# Fitting a helical minibinder to a Sharpea Hpt domain-containing protein

The target, an Hpt domain-containing protein from Sharpea (possibly just one domain of it): MKREDCILHGINYDDGVHRVVDNEELYQHFLKIFPQDPSYYELVNALASKKAEEAFQAAHKLKGVAANLSLDALYKPVCILVEELRRHDLSHIDQSFPPVKKAYVDIVDFITHSS

The starting binder, 75 residues long: DDEEEDQALLEFFLELMDVLRDVEESEDVEDEDVETVRRIVSKFAGRVSARIIAKLVKVVLLRFIRRRLRRRLRQ

Backbone model:
Amino acid sequence: MKREDCILHGINYDDGVHRVVDNEELYQHFLKIFPQDPSYYELVNALASKKAEEAFQAAHKLKGVAANLSLDALYKPVCILVEELRRHDLSHIDQSFPPVKKAYVDIVDFITHSS
Amino acid sequence: DDEEEDQALLEFFLELMDVLRDVEESEDVEDEDVETVRRIVSKFAGRVSARIIAKLVKVVLLRFIRRRLRRRLRQ
Repeated sequence: MKREDCILHGINYDDGVHRVVDNEELYQHFLKIFPQDPSYYELVNALASKKAEEAFQAAHKLKGVAANLSLDALYKPVCILVEELRRHDLSHIDQSFPPVKKAYVDIVDFITHSS
Repeated sequence: DDEEEDQALLEFFLELMDVLRDVEESEDVEDEDVETVRRIVSKFAGRVSARIIAKLVKVVLLRFIRRRLRRRLRQ
């Protein structure tokens, strides 16, 4: 994966490499395994079942993953969704979830095609 | 196999980074934070290669040291 392409897809490459003490190869390895993290699908399933607490837990986990891997394009919309779900407020999901889905799909598609 | 090893590696990384995030939010590194890192290492020993464990623990410990130095300089 090229640094410039990561940035175009909302991955803060320099911050991510910095978090692993400038070990670029290790950071790229973590990006490649990110699609295996179950948090996004746990979130989708919990939202479909209208289980607010489970949805909050899944979104909070996904927020942590995005923060730790410097996936800024995913992190920002997830933060909004997490605060709604913390309050068990499902009335804005139609507005707050689509940006999370778009960012997740964009990042996963990019990672999957960048081997 | 490779999928189980990769999943264990991601879990290990995320647990370590969560400790760092909690430390950065509190502005302190306590003995309990060091104990938490040791427990995480023990949990993943044998599931994640020792070389990768050493690299990631080094990242965490260097950030702990930097945090403690910053606090001492303020006093």

The site is mostly helical. The target presents hydrophobic side chains such as Val20, Val21, Leu26, Phe30, Ile33 and Leu69, alongside polar ones such as Arg19, His29, Gln36, Asp37 and Asn68. All structures and binding effects here are computed, and would need experiments to confirm them. Each candidate is compared with its parent, the best design up to that point.

## Helix 1 and the face around target Phe30

The first candidate is E3L, in binder helix 1. The starting design has no reliably modelled placement on the target, so Glu3 has no contacts to describe. The prediction is essentially unchanged, and the parent stays. With Leu3 the placement is still uncertain.

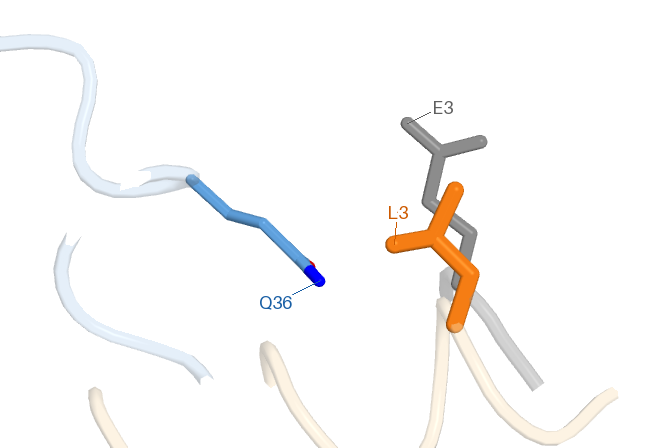
E3L near target Gln36, with the old side chain in gray, the new one in orange and the target in blue. Throughout, dashed lines are the polar contacts of just the one model drawn; some don't hold up in repeat predictions, and the text doesn't count them.

D6N/F13L/L62V changes two residues in helix 1 and one in helix 3, none with known contacts in the parent. It comes out ahead in the prediction and becomes the parent. The binder now has a defined position: its Asn6 lies against target Ile33 and Gln36 and hydrogen-bonds to the latter, Leu13 meets target Phe30, and Val62 meets target Val21. A neutral amide probably sits beside Ile33 more easily than a carboxylate, and the smaller hydrophobic side chains may fit better, but the three contributions cannot be separated.

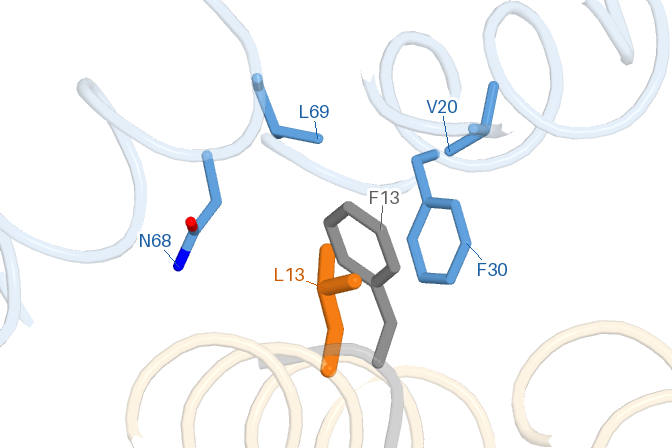
F13L with target Val20, Phe30, Asn68 and Leu69.

M17F replaces a helix 1 methionine that rests on target Asn68. This candidate is predicted to bind much more tightly, and it is carried forward. Phe17 keeps the Asn68 contact, while binder Leu13 now reaches target Leu69 and binder Lys55 reaches target Leu26. A rigid ring may offer a better packing surface than flexible methionine, helping both helices settle onto the site.

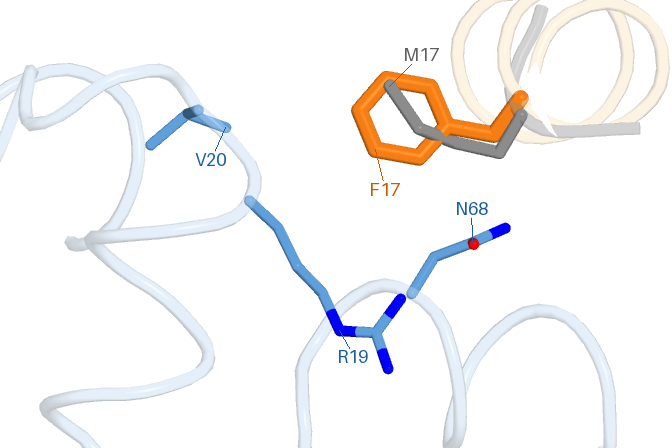
M17F with target Arg19, Val20 and Asn68.

## The rim at target His29, and a binder loop

I52V removes a methyl group from a helix 3 residue that only grazes target His29. It scores below the parent and is dropped. Val52 has no lasting contact with the target, and binder Lys55 loses target Leu26. In this parent, the longer isoleucine may help keep that part of helix 3 seated.

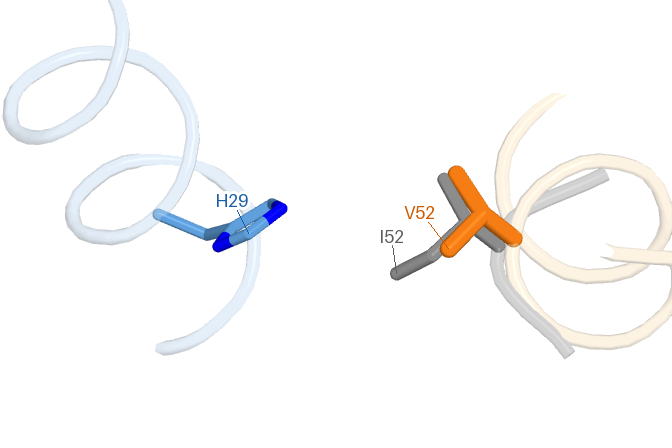
I52V beside target His29.

D28R reverses the charge of a binder loop residue that lies clear of the target. The two designs come out about level, so Asp28 stays. Arginine finds no partner either, which probably explains the indifference.

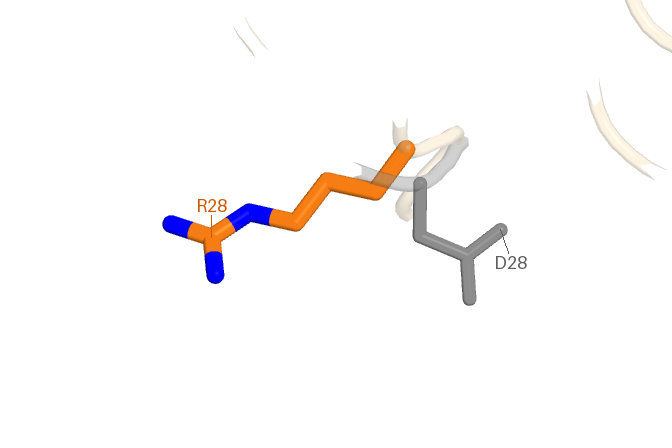
D28R, with no target residue near enough to show.

## Along helix 1, between target Asn68 and Gln36

L14G deletes a helix 1 side chain that presses against target Gly64 and Val65. The substitution is predicted to boost binding and is kept. Gly14 only brushes target Asn68, and binder Leu13 gives up target Leu69, so the contacts do not explain the gain. Glycine usually costs helix stability, too. One possibility is that leucine crowds the target here.

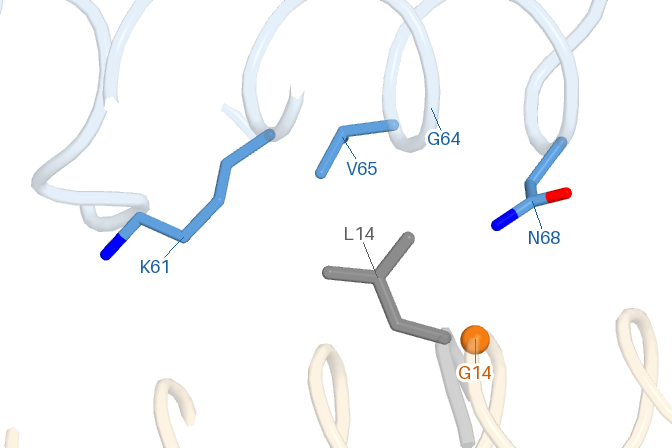
L14G facing target Lys61, Gly64, Val65 and Asn68.

E11K flips a charge on helix 1, where Glu11 makes no sustained target contact. Predicted binding hardly moves, and the parent is retained. Lys11 also stays off the target. Binder Ile52 settles against target His29, with no evident benefit.

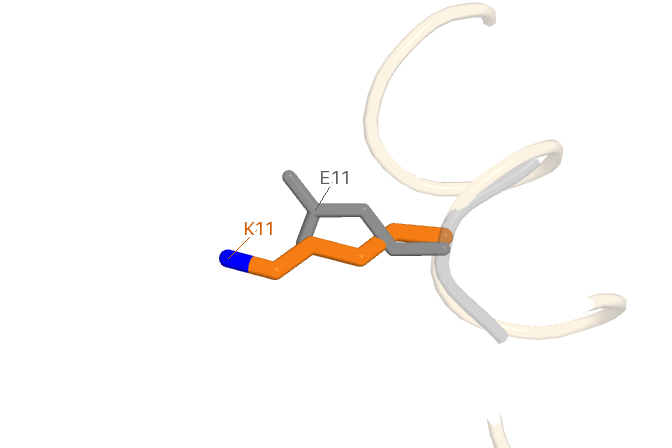
E11K, with no target residue within drawing range.

Q7L/L9Y/K55Q alters three interface residues. Binder Gln7 hydrogen-bonds to the backbone of target Gln36 and leans on Pro38, Leu9 lies against target Phe30 and Ile33, and Lys55 touches target Leu26. The candidate falls far behind in the prediction and is discarded. Leu7 has no side-chain group for that hydrogen bond and scarcely reaches Pro38. Tyr9 keeps Ile33 but trades Phe30 for target His29, while Gln55 still meets Leu26. The lost hydrogen bond and the bulk at position 9 are plausible causes, though neither is tested alone.

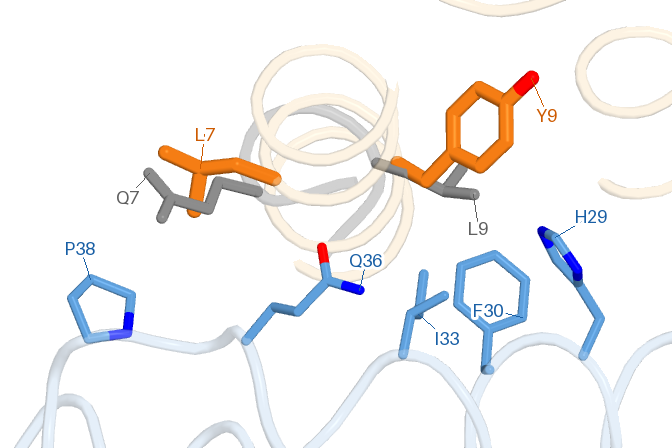
L9Y and Q7L with target His29, Phe30, Ile33, Gln36 and Pro38.

E3K returns to binder Glu3, which now lightly touches target Gln36. It scores about the same as the parent and is not adopted. Lysine makes an equally marginal contact, suggesting that the sign of the charge matters little here.

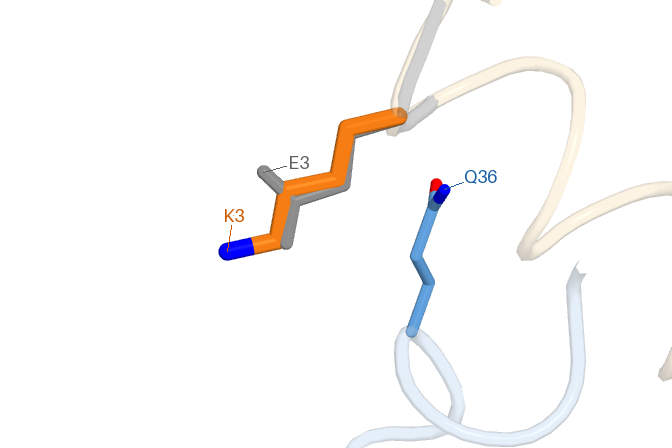
E3K near target Gln36.

L13I swaps the binder leucine on target Phe30 for its isomer. The result is predicted to bind more weakly, so Leu13 remains. Ile13 still touches Phe30, leaving the difference unexplained by contact partners. Shape may matter: isoleucine branches closer to the backbone, which restricts its packing and suits a helix somewhat less well.

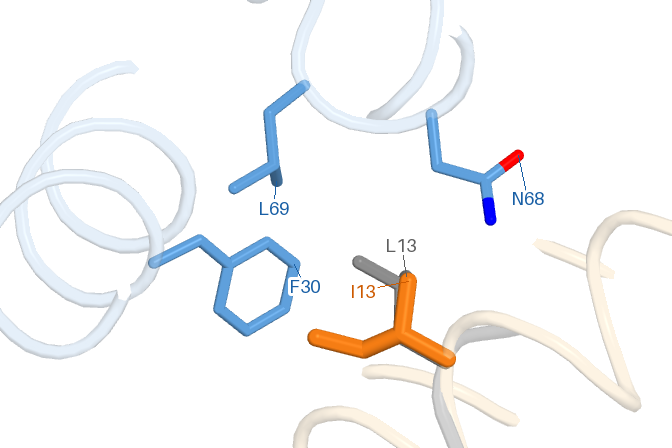
L13I with target Phe30, Asn68 and Leu69.

L9A/R51E trims the binder leucine that spans target Phe30 and Ile33, and reverses the charge of Arg51, a helix 3 residue with no stable target contact. The pair scores above the parent and replaces it. Ala9 keeps only Phe30, binder Leu10 gains a contact with that same ring, and Glu51 stays off the target. A small residue at position 9 may let its neighbour move in, which would also fit the earlier tyrosine result. An electrostatic contribution from R51E cannot be excluded.

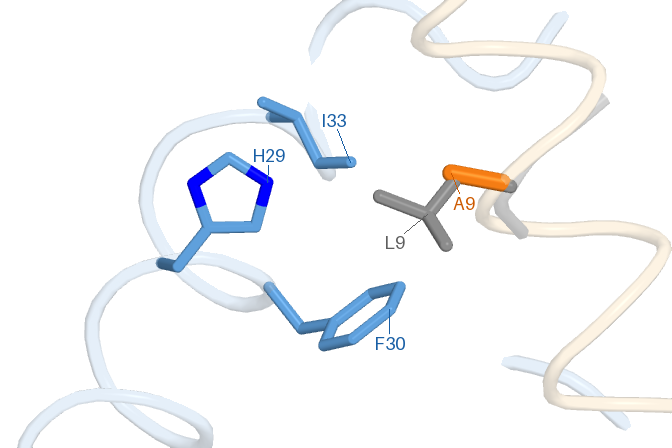
L9A with target His29, Phe30 and Ile33.

## Helix 3 and the edges of the interface

E3L/I52V/R72A changes binder Glu3, which skims target Gln36, Ile52, which rests on target His29, and Arg72, which has no regular partner. There is no appreciable change in the prediction, and none of the three is kept. Leu3 makes fuller contact with Gln36 and Val52 shifts to target Phe30, while binder Leu10 loses that ring. Gains and losses may cancel, and the effect of Val52 may depend on the surrounding residues.

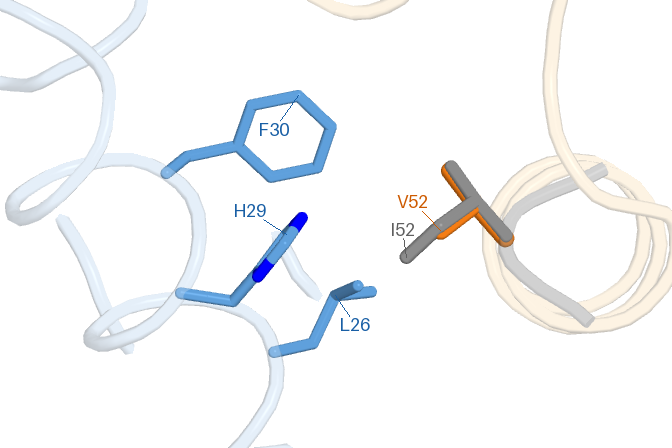
I52V with target Leu26, His29 and Phe30.

D1S removes an acidic side chain at the binder's N-terminus, outside the interface. The candidate is on a par with the parent and is set aside. Ser1 does not engage the target either.

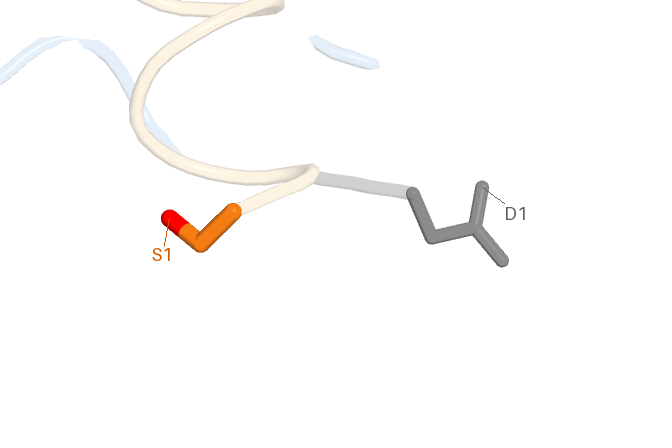
D1S, with the old binder overlaid on the new pose and no target residue close enough to show.

V62F enlarges the helix 3 residue that meets target Val21. Predicted binding holds steady, and Val62 stays. Phenylalanine touches the same target residue, so this position appears to accept extra hydrophobic bulk without profiting from it.

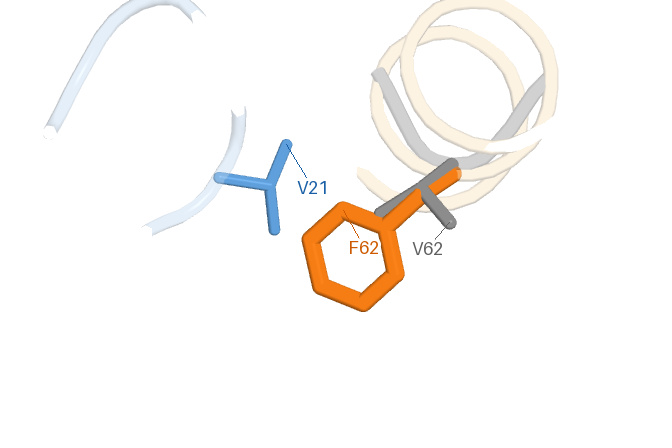
V62F beside target Val21.

K55A cuts back the binder lysine lying on target Leu26. This makes little difference to the prediction, leaving the parent in place. Ala55 still touches Leu26, and binder Leu56 joins it there. The positive charge seems dispensable.

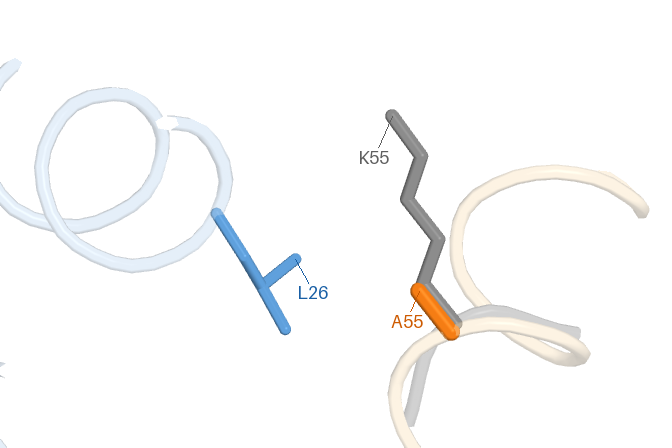
K55A beside target Leu26.

In D2Y/F17I/K55Y, the outgoing binder residues are Asp2, which grazes target Gln36, Phe17, which by now contacts target Arg19 as well as Asn68, and Lys55, on target Leu26. Together the substitutions are predicted to diminish binding sharply, and they are rejected. The binder no longer has a dependable placement, so no new contacts can be read. Losing the ring at position 17 is a reasonable suspect given the M17F result, but either tyrosine could contribute.

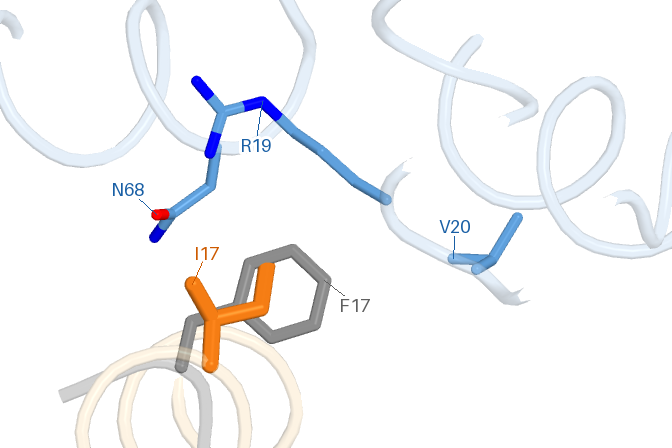
F17I with target Arg19, Val20 and Asn68.

F44Y adds a hydroxyl to a helix 2 residue that has no persistent target contact. It scores much like the parent and is not taken forward. Tyr44 likewise remains outside the interface.

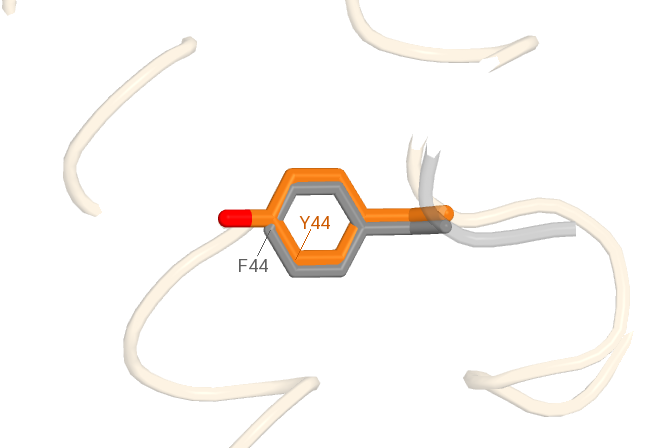
F44Y, with no target residue near enough to draw.

K55M exchanges the binder lysine on target Leu26 for an uncharged chain of similar length. The prediction is a near tie, so Lys55 stays. Met55 preserves the contact, and binder Arg21 gains a hydrogen bond to target Asn68 without a clear payoff. As with alanine, a little nonpolar surface may be all that Leu26 needs.

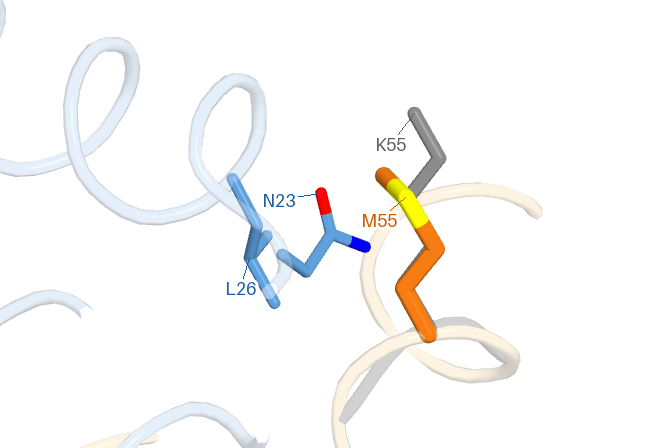
K55M with target Asn23 and Leu26.

E3L/L69E changes binder Glu3, in glancing contact with target Gln36, and the binder's own Leu69, which is off the interface in helix 3. Predicted binding is about the same, and the parent stands. Leu3 again sits more fully against Gln36, while Glu69 finds no target partner. Extra packing at this edge apparently adds little.

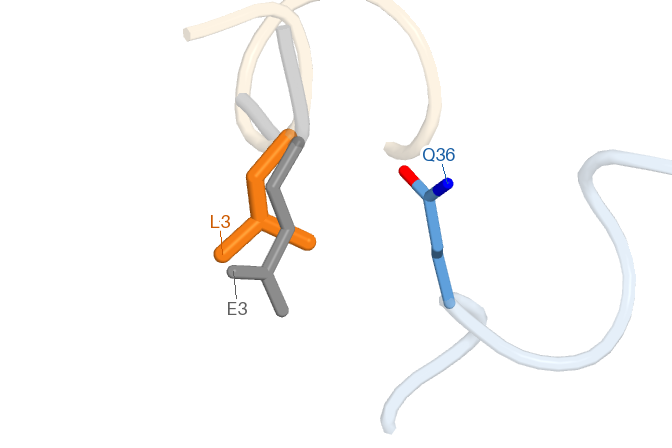
E3L beside target Gln36.

## The interface as a whole

The best design carries D6N/L9A/F13L/L14G/M17F/R51E/L62V. It has a confidently modelled interface and comes out far ahead of the start in the prediction.

Its sequence: DDEEENQAALEFLGELFDVLRDVEESEDVEDEDVETVRRIVSKFAGRVSAEIIAKLVKVVLVRFIRRRLRRRLRQ

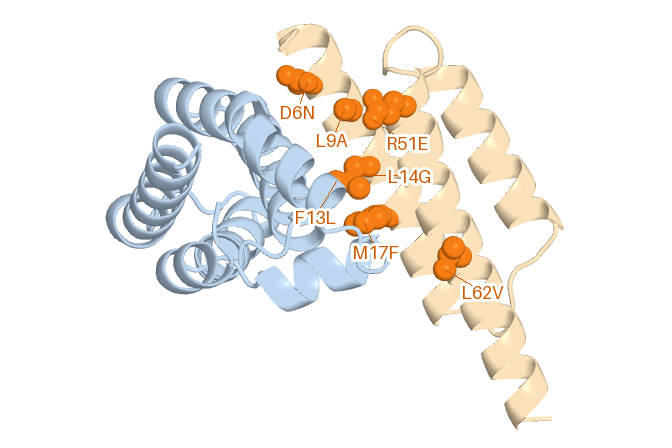
The final complex, with the target in pale blue, the binder in pale orange and side chains that differ from the start as orange spheres.

The predictions favor a binder that covers this site with helices 1 and 3. On helix 1, the amides of Asn6 and Gln7 hydrogen-bond to target Gln36, while Ala9, Leu10 and Leu13 gather around target Phe30. Phe17, against target Arg19 and Asn68, gives the largest predicted gain from a single substitution, which argues for an aromatic ring there. Small residues are favored at position 14 and, less certainly, at 9.

Helix 3 supplies mostly nonpolar contacts: Ile52 on target His29, Lys55 on target Leu26, Leu56 on target Phe30, and Val59 and Val62 at the target's Val20/Val21 patch. Binder Arg63 adds a hydrogen bond to the backbone of target Arg19. Position 55 tolerates alanine or methionine and position 62 tolerates phenylalanine, while the roles of positions 10, 56, 59 and 63 rest on modelled contacts alone.

The predictions argue against isoleucine at 13, leucine at 14 and shortening Ile52 on its own. With less certainty, because the substitutions come in groups, they also disfavor losing the Gln7 amide, putting tyrosine at 9 and replacing Phe17 with isoleucine. Changes confined to the N-terminal tip or to residues away from the target offer little predicted gain.